A binder for this site on HERV-H LTR-associating protein 2 from Esox lucius faces a mixed chemical problem. Strands and loops present aromatic and aliphatic side chains interspersed with charged ones, while helical segments offer a largely hydrophobic surface. Covering the nonpolar groups shields them from water, but any polar group covered along with them needs a new partner.

The target sequence is: MRCWCFIYVILLMELQVFSQEIVQGFLGENVILPCTYVEKLPDYTVFWRYKDEKTVYDINAGKPYLNKQDPQFINRTSFFPNEWQNGNFSLILTYLKASDSGVYSCALPAVDIIHSVELSVQVRPTSQTKADPKSNSSVSIGGNTVRLFLFLFIISSFLK

The starting design, a minibinder of 85 residues, is: SIISLLKLKMKLIKKEYKRELKKLDKLYKREVKEANEDKDASEEEAQESKNHSYNYAVHRHRMMKKSYEKQMMQVIKLIKIELNN

Here is the predicted structure of the unmutated complex.
């Protein structure tokens, strides 16, 4: 069956596209939005954006540039500057609000990389009736898996 | 039918690329307009703001173009394999 080779290659293409990290946070608490690169950057320029539009926190050649910071994030953002030499440009977002949920991107122009992170802000349970989400096993059963199934279904329909 | 599916995928990749570029252009133009209309900013501050907006737009466009070209090349490679089959 010649279709198996094409299906396999198409699956590999979709897997490469669907690696998006999901971070869980709780209302009123703090969260770290990860952005790391394995090597030392030649230039510490970083663009942190919310929904690819609103400025969360920008760094211009090692200096904060907050003139365009969206009011949603004022006084609620910080970094680990000691970690920049290690390629760690992770962002701390404090006092989480429900409106903070969504996709954040960390653009590193010196190395032509953009990391995407989805933040899900939930209410921390006050009773013991809700199971502890232990996990990192909230492993992307959501959007990525559904898109992969829909794509496979469409491909299968065309091959038949 | 496989060729038709791959051609459809190419059209979808191109549509998404054009849509994202349009969004980026709108953002850039809005930020330039806001910088020009900021009464509290000096001329130097307004120019710095526009330069910053330009730098982001250029980087995002470069990344979108790289992603588009990678996706298109992958589909073209599959079309060539199918035509040689």
């Amino acid at each position: 069956m010649r279709c198996w080779c094409f299906i396999y290659v198409i699956l590999l293409m979709e897997l490469q596209v669907f690696s998006q990290e999901i971070v869980q946070g709780f209302l009123g608490e703090n969260v770290i939005l990860p952005c790391t690169y394995v090597e030392k950057l030649p230039d510490y320029t970083v663009f942190w954006r919310y929904k690819d539009e609103k400025t969360v926190y920008d760094i211009n050649a090692g200096k904060p540039y907050l003139n365009k910071q969206d009011p949603q994030f004022i006084n609620r953002t910080s970094f680990f500057p000691n970690e920049w030499q290690n390629g760690n440009f992770s962002l701390i977002l404090t006092y989480l609000k429900a409106s903070d949920s969504g996709v954040y991107s960390c653009a590193l122009p010196a190395v032509d990389i953009i990391h995407s992170v989805e933040l899900s802000v939930q209410v921390r349970p006050t009773s013991q009736t809700k199971a502890d989400p232990k996990s990192n096993s909230s492993v992307s059963i959501g959007g990525n898996t559904v898109r992969l199934f829909l794509f496979l279904f469409i491909i299968s329909s065309f091959l038949k | 039918s496989i060729i038709s599916l791959l051609k459809l995928k190419m059209k979808l990749i191109k549509k998404e690329y054009k849509r994202e570029l349009k969004k980026l252009d709108k953002l850039y133009k809005r930020e330039v307009k806001e910088a020009n209309e900021d009464k509290d900013a000096s001329e130097e501050e307004a120019q710095e703001s526009k330069n910053h907006s330009y730098n982001y737009a250029v980087h995002r466009h470069r990344m979108m173009k790289k992603s588009y070209e990678k996706q298109m090349m992958q589909v073209i490679k599959l079309i060539k394999i199918e035509l040689n089959n």

All structures and effects on binding described here are computed rather than measured, and they may be mistaken.

The binder has two helices. In helix 2, His52 and Tyr56 lie against target Phe47, Arg60 pairs with target Asp52, and Arg62 and Lys66 pair with target Asp112. Helix 1 contributes a salt bridge from Arg30 to target Glu53 and a nonpolar contact from Leu5 to target Phe158. Each step mutates the best design so far and is compared with it.

Step 1 introduces L78R, which underperforms the starting design in silico. Binder Leu78, near the end of helix 2, rests against Val9 on a hydrophobic target helix. The arginine variant cannot be placed on the target with confidence, so its contacts are unknown. A plausible inference is that this nonpolar surface offers a charged side chain little in return for the water it must shed. Leu78 stays.

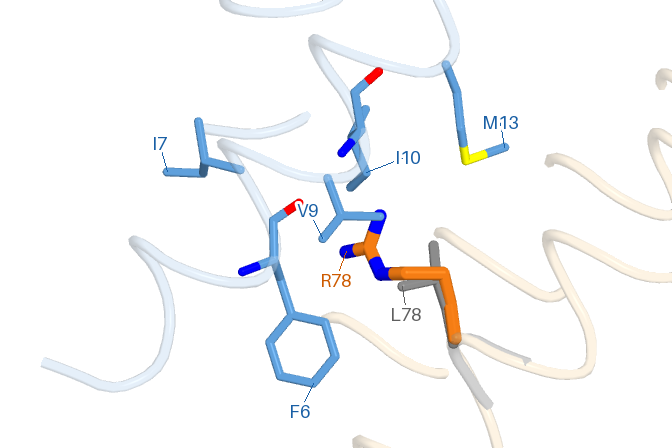
L78R is shown with the variant laid onto the earlier design's pose, the old side chain in gray, the new one in orange, and target Phe6, Ile7, Val9, Ile10 and Met13 in blue. Throughout, dashed lines are the polar contacts of just the one model drawn; the text follows the consensus of the predictions, so the two can differ.

Step 2 makes D25E in helix 1, and predicted binding is essentially unchanged. The mutation keeps the negative charge and adds a methylene group, but neither acid engages the target consistently. Binder Ile2 and Leu6 gain contact with target Phe6, far along the helix from the mutation and without evident benefit. The change is not kept.

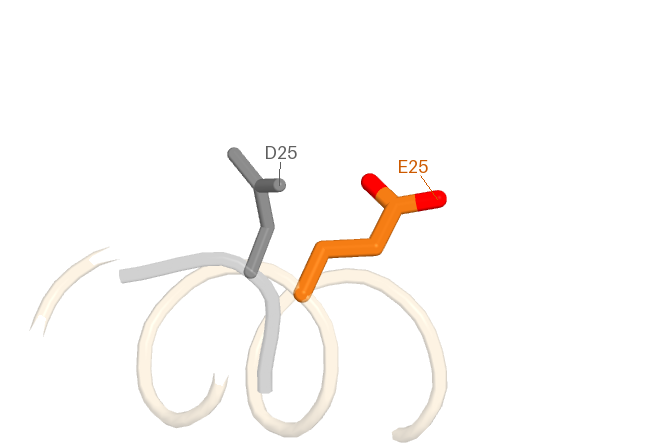
D25E is shown with no target residue near enough to be drawn.

In step 3, H52N is favored by the calculation. Binder His52 lies against target Phe47, Asp58, Tyr65 and Lys68 and hydrogen-bonds to Asp58. The smaller Asn52 still meets Phe47, and it now contacts and hydrogen-bonds to target Asn60. A compact amide, able both to donate and to accept hydrogen bonds, may fit this partly polar patch more easily than an imidazole ring does.

Other contacts rearrange too, so the gain may not be wholly local. Binder Lys23 reaches target Glu53 and the backbone of target Lys51, while binder Leu27 and Arg30 leave Glu53. Binder Ile2 meets target Phe6, and binder His59 leaves target Pro109. The H52N variant becomes the best design so far.

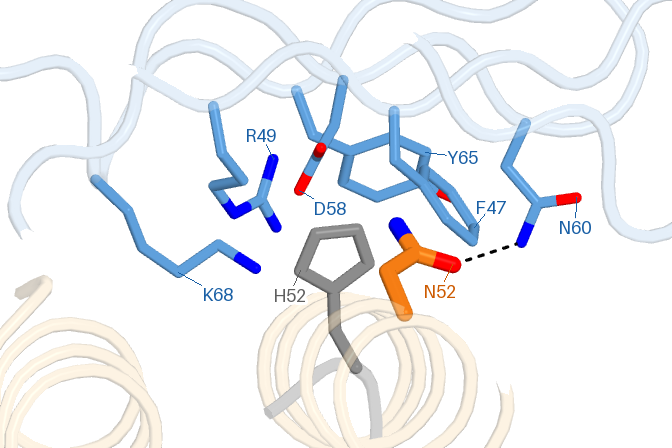
H52N is shown among target Phe47, Arg49, Asp58, Asn60, Tyr65 and Lys68.

Step 4 tests S53Q, which scores far below the H52N design. Binder Ser53 hydrogen-bonds to target Lys68, whereas Gln53 only grazes target Arg49, Thr55 and Lys68. The binder shifts on the target: its Leu5 leaves target Phe158, and its Leu27 and Arg30 replace Lys23 at target Glu53. Both serine and glutamine can form hydrogen bonds, so the likely difficulty is length, with glutamine unable to fit where the short hydroxyl side chain sits. Ser53 is retained.

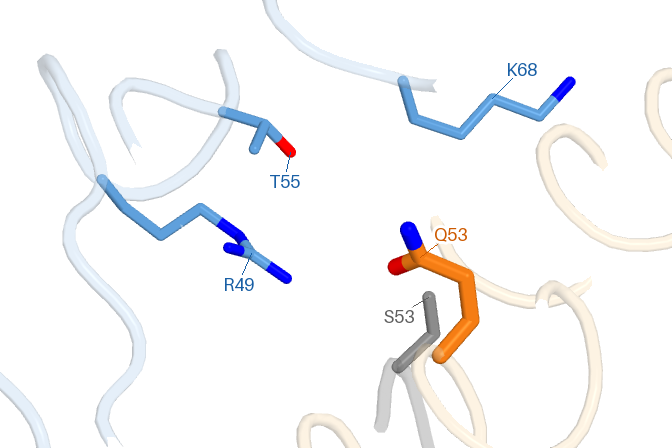
S53Q is shown beside target Arg49, Thr55 and Lys68.

With E82D in step 5, predicted binding is reduced. Binder Glu82, near the C-terminus, makes marginal contact with target Arg2, while the shorter Asp82 lies against target Phe6. A carboxylate is probably less well accommodated beside a phenyl ring than near an arginine. The binder also loses the contact of Leu5 with target Phe158 and a hydrogen bond from Glu48 to target Asn60, although it gains contacts with target Glu53, Pro109 and Asp112. The cause is therefore uncertain, and Glu82 remains.

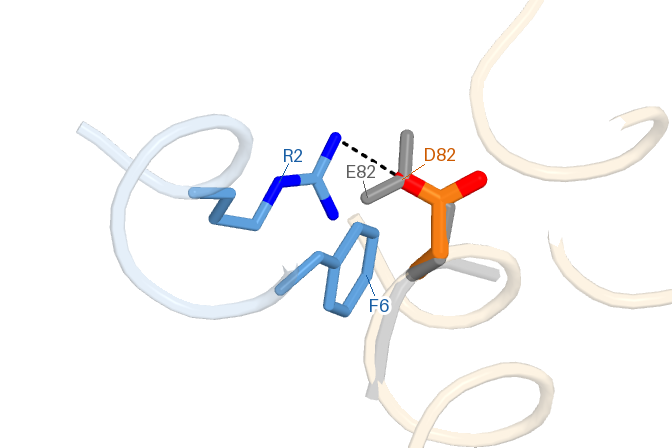
E82D is shown with target Arg2 and Phe6.

Step 6 places E45W in helix 2, and the variant scores about level with the best design so far. Binder Glu45 forms a salt bridge with target Lys63, whereas Trp45 leans on target Asn67. Binder Leu27 and Arg30 again take over from Lys23 at target Glu53. The gains and losses may offset each other, leaving no advantage to the large indole ring, and the mutation is dropped.

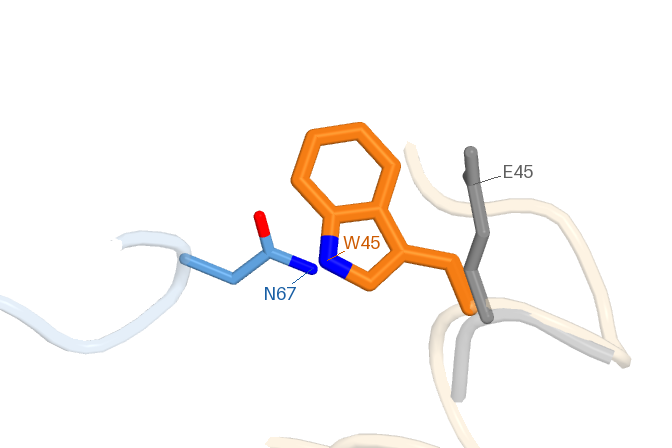
E45W is shown near target Asn67, with the old binder laid onto the new pose.

Step 7 introduces H59F, which outperforms the H52N design in silico. Binder His59, midway along helix 2, contacts target Asp112, Ile113 and Ile114, with hydrogen bonds to Asp112 and the backbone of Ile113. Phe59 gives up those bonds and settles against target Ala107, Pro109, Asp112 and Ile114. Apart from the aspartate, these partners are nonpolar, which suggests that covering them with a phenyl ring is worth more than hydrogen bonds that water could also supply.

Binder Leu27 and Arg30 also replace Lys23 at target Glu53, and binder Ser49 gains a backbone hydrogen bond to target Tyr65. The same changes accompany the neutral E45W, so the ring itself is the likelier source of the gain. H52N/H59F is carried forward.

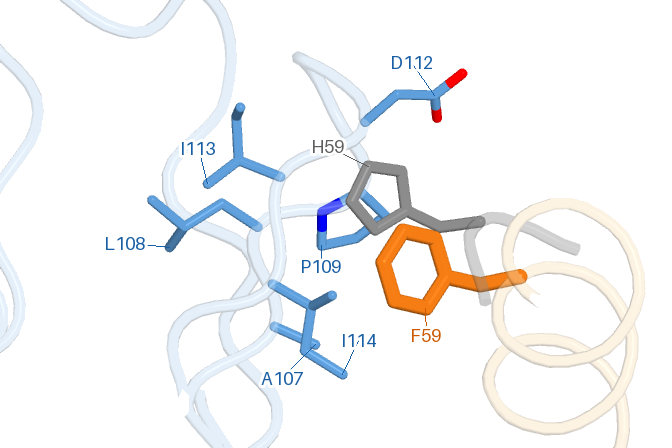
H59F is shown with target Ala107, Leu108, Pro109, Asp112, Ile113 and Ile114.

Step 8 makes N52F, a mutation expected to reduce affinity. In the H52N/H59F model, binder Asn52 has changed partners: it hydrogen-bonds to target Asp58 and Lys68 and lies against Tyr65 and Lys68. Phe52 contacts target Phe47, Asp58, Asn60 and Tyr65, but its ring cannot replace those bonds. Backbone-mediated hydrogen bonds from binder Ser49 to target Lys68 and from binder Tyr56 to target Asp52 also disappear. Since both histidine and phenylalanine fare worse than asparagine, this position appears to suit a side chain that is small as well as polar. Asn52 is kept.

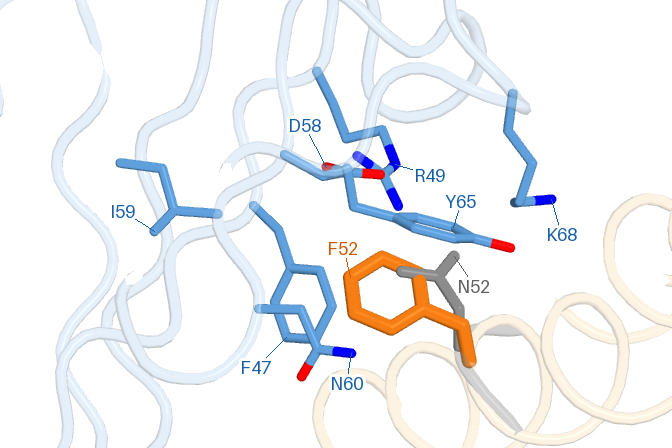
N52F is shown among target Phe47, Arg49, Asp58, Ile59, Asn60, Tyr65 and Lys68.

In step 9, M64I leaves predicted binding much as it was. Neither methionine nor the branched isoleucine makes a lasting target contact from this helix 2 position, which probably explains the tolerance. Binder Arg60 loses its close packing with target Asp52 at no apparent cost. Met64 stays.

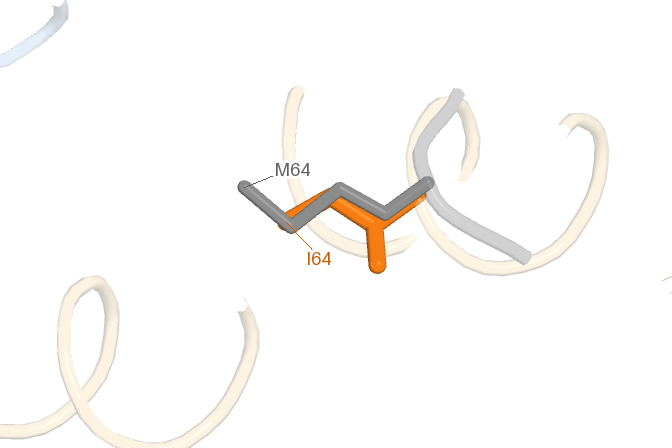
M64I is shown without target residues, as none lies close enough.

Step 10 applies D25E to the H52N/H59F design, and the calculation neither favors nor disfavors it. As before, neither acid has a regular partner on the target, and this time the other contacts do not change. Asp25 is retained.

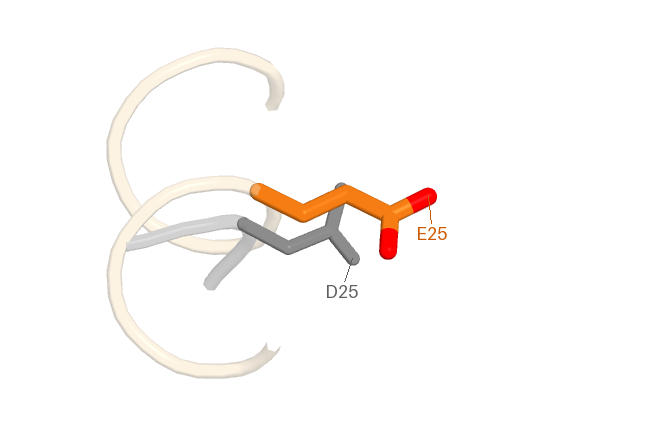
D25E is shown in a view with no target residue within drawing range.

Step 11 tests Y56E, which is disfavored by the calculation. Binder Tyr56 rests its ring against target Phe47 and Arg49 and hydrogen-bonds to the backbone of target Asp52. Glu56 still touches Phe47 and forms a salt bridge with Arg49, but the backbone bond is gone. Binder Arg60 now lies near the similarly charged target Arg49, and binder Asn52 trades its hydrogen bond to target Asp58 for one to Asn60. The new ion pair seems insufficient to replace a side chain that provides both a broad ring and a well-placed hydroxyl. Tyr56 remains.

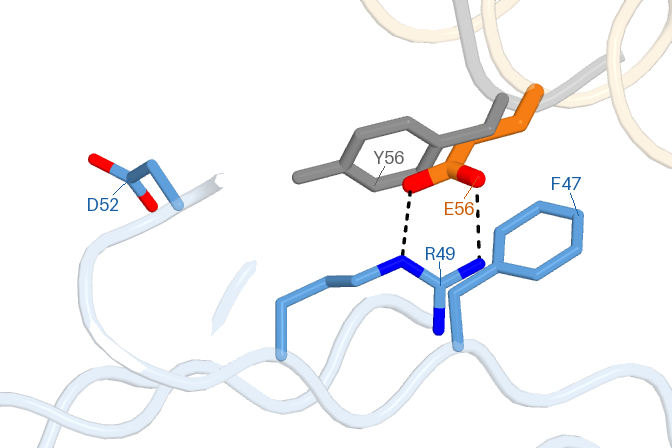
Y56E is shown with target Phe47, Arg49 and Asp52.

Step 12 introduces E48L, with no appreciable effect on predicted affinity. Binder Glu48, in helix 2, lies against target Tyr65, while Leu48 only brushes that ring. Binder Ile81 also loses contact with target Phe6. The leucine presumably covers too little surface to profit from being hydrophobic, and it is not adopted.

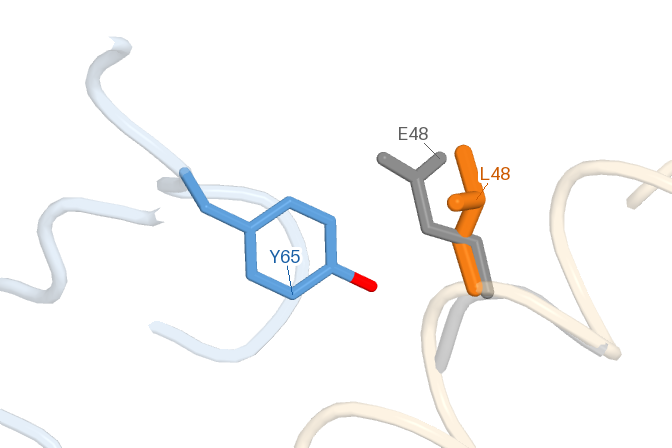
E48L is shown next to target Tyr65.

In step 13, E48R performs on a par with the best design so far in silico. Binder Arg48 rests against target Tyr65 as the glutamate does, while binder Ile2 and Leu6 lose their contacts with target Cys3 and Ile10, respectively. Acidic, nonpolar and basic side chains give similar results, suggesting that charge matters little at position 48. Glu48 is kept.

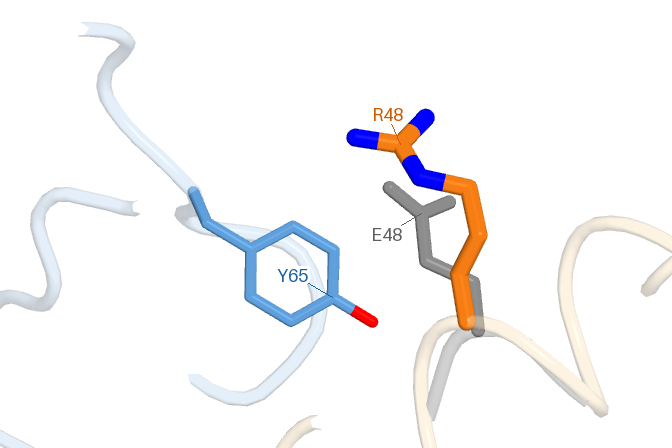
E48R is shown alongside target Tyr65.

Step 14 makes Q74N, and predicted binding is about the same. Binder Gln74, in helix 2, contacts target Met13 in the current model, and the shorter asparagine does too. Binder Leu6, Leu78 and Ile81 lose contact with target Ile10, Val9 and Phe6, respectively. This tolerance suggests that the penalty for L78R owes more to introducing arginine than to losing the Val9 contact. Gln74 stays.

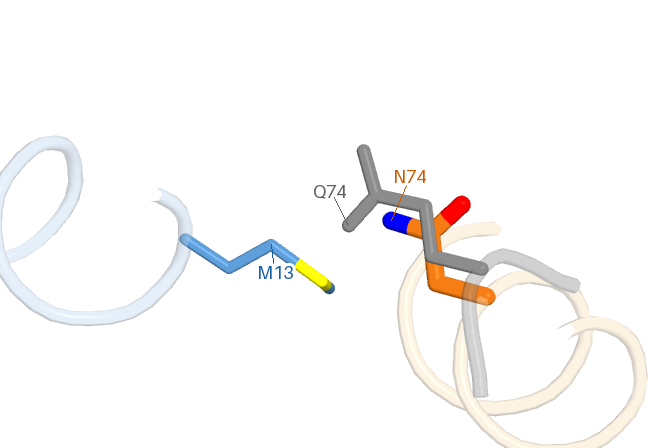
Q74N is shown with target Met13.

Step 15 tests Q74A, which is expected to leave affinity roughly unchanged. Binder Ala74 keeps only a slight contact with target Met13, against which the glutamine rests. Because the amide can be drawn back or removed with little effect, it probably contributes little. The mutation is not carried forward.

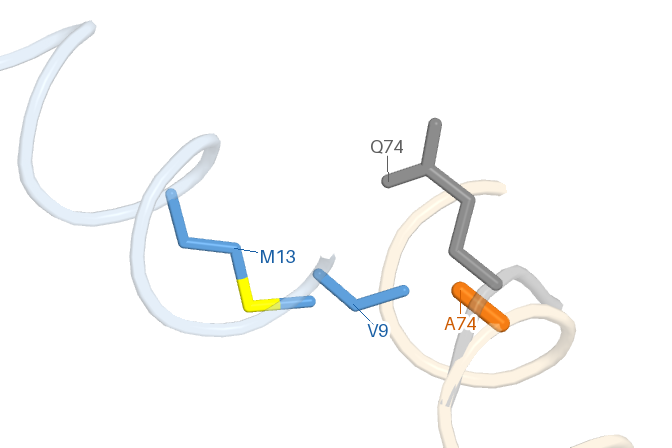
Q74A is shown near target Val9 and Met13.

The best design overall is H52N/H59F, whose predicted binding is far better than that of the starting design and whose interface is modelled with confidence.

Its sequence is: SIISLLKLKMKLIKKEYKRELKKLDKLYKREVKEANEDKDASEEEAQESKNNSYNYAVFRHRMMKKSYEKQMMQVIKLIKIELNN

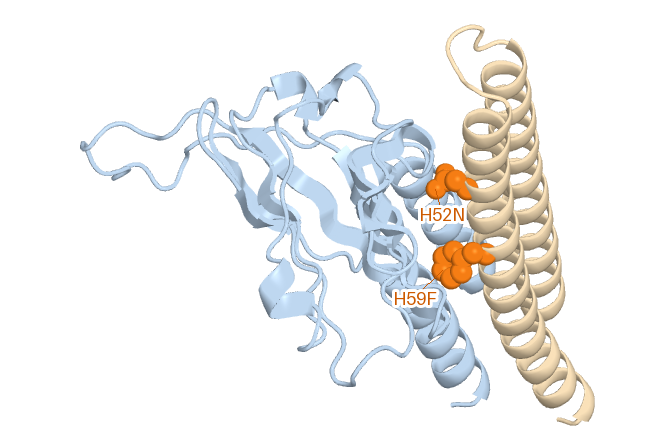
The whole final complex is shown with the target in pale blue, the binder in pale orange and the side chains changed by H52N/H59F as orange spheres.

For this target, the predictions favor a binder whose helix 2 matches the strands and loops patch by patch. Binder position 52 does best with a compact amide near target Asp58, Asn60 and Lys68, and position 53 with a short hydrogen-bonding serine for Lys68. Position 56 favors tyrosine against target Phe47 and Arg49, and position 59 a nonpolar aromatic ring over target Ala107, Pro109 and Ile114.

Around this core, the model pairs binder Arg30 with target Glu53, Arg60 with target Asp52, and Arg62 and Lys66 with target Asp112, although no step tests these residues directly. Binder Ile2, Leu5, Leu6, Leu78 and Ile81 cover the target's hydrophobic helices, and of these only Leu78 is tested. The substitutions tried at binder positions 25, 45, 48, 64 and 74 make little difference. The predictions argue against phenylalanine at binder position 52, glutamate at 56, arginine at 78, a shortened acid at 82 and, most strongly, the longer glutamine at 53.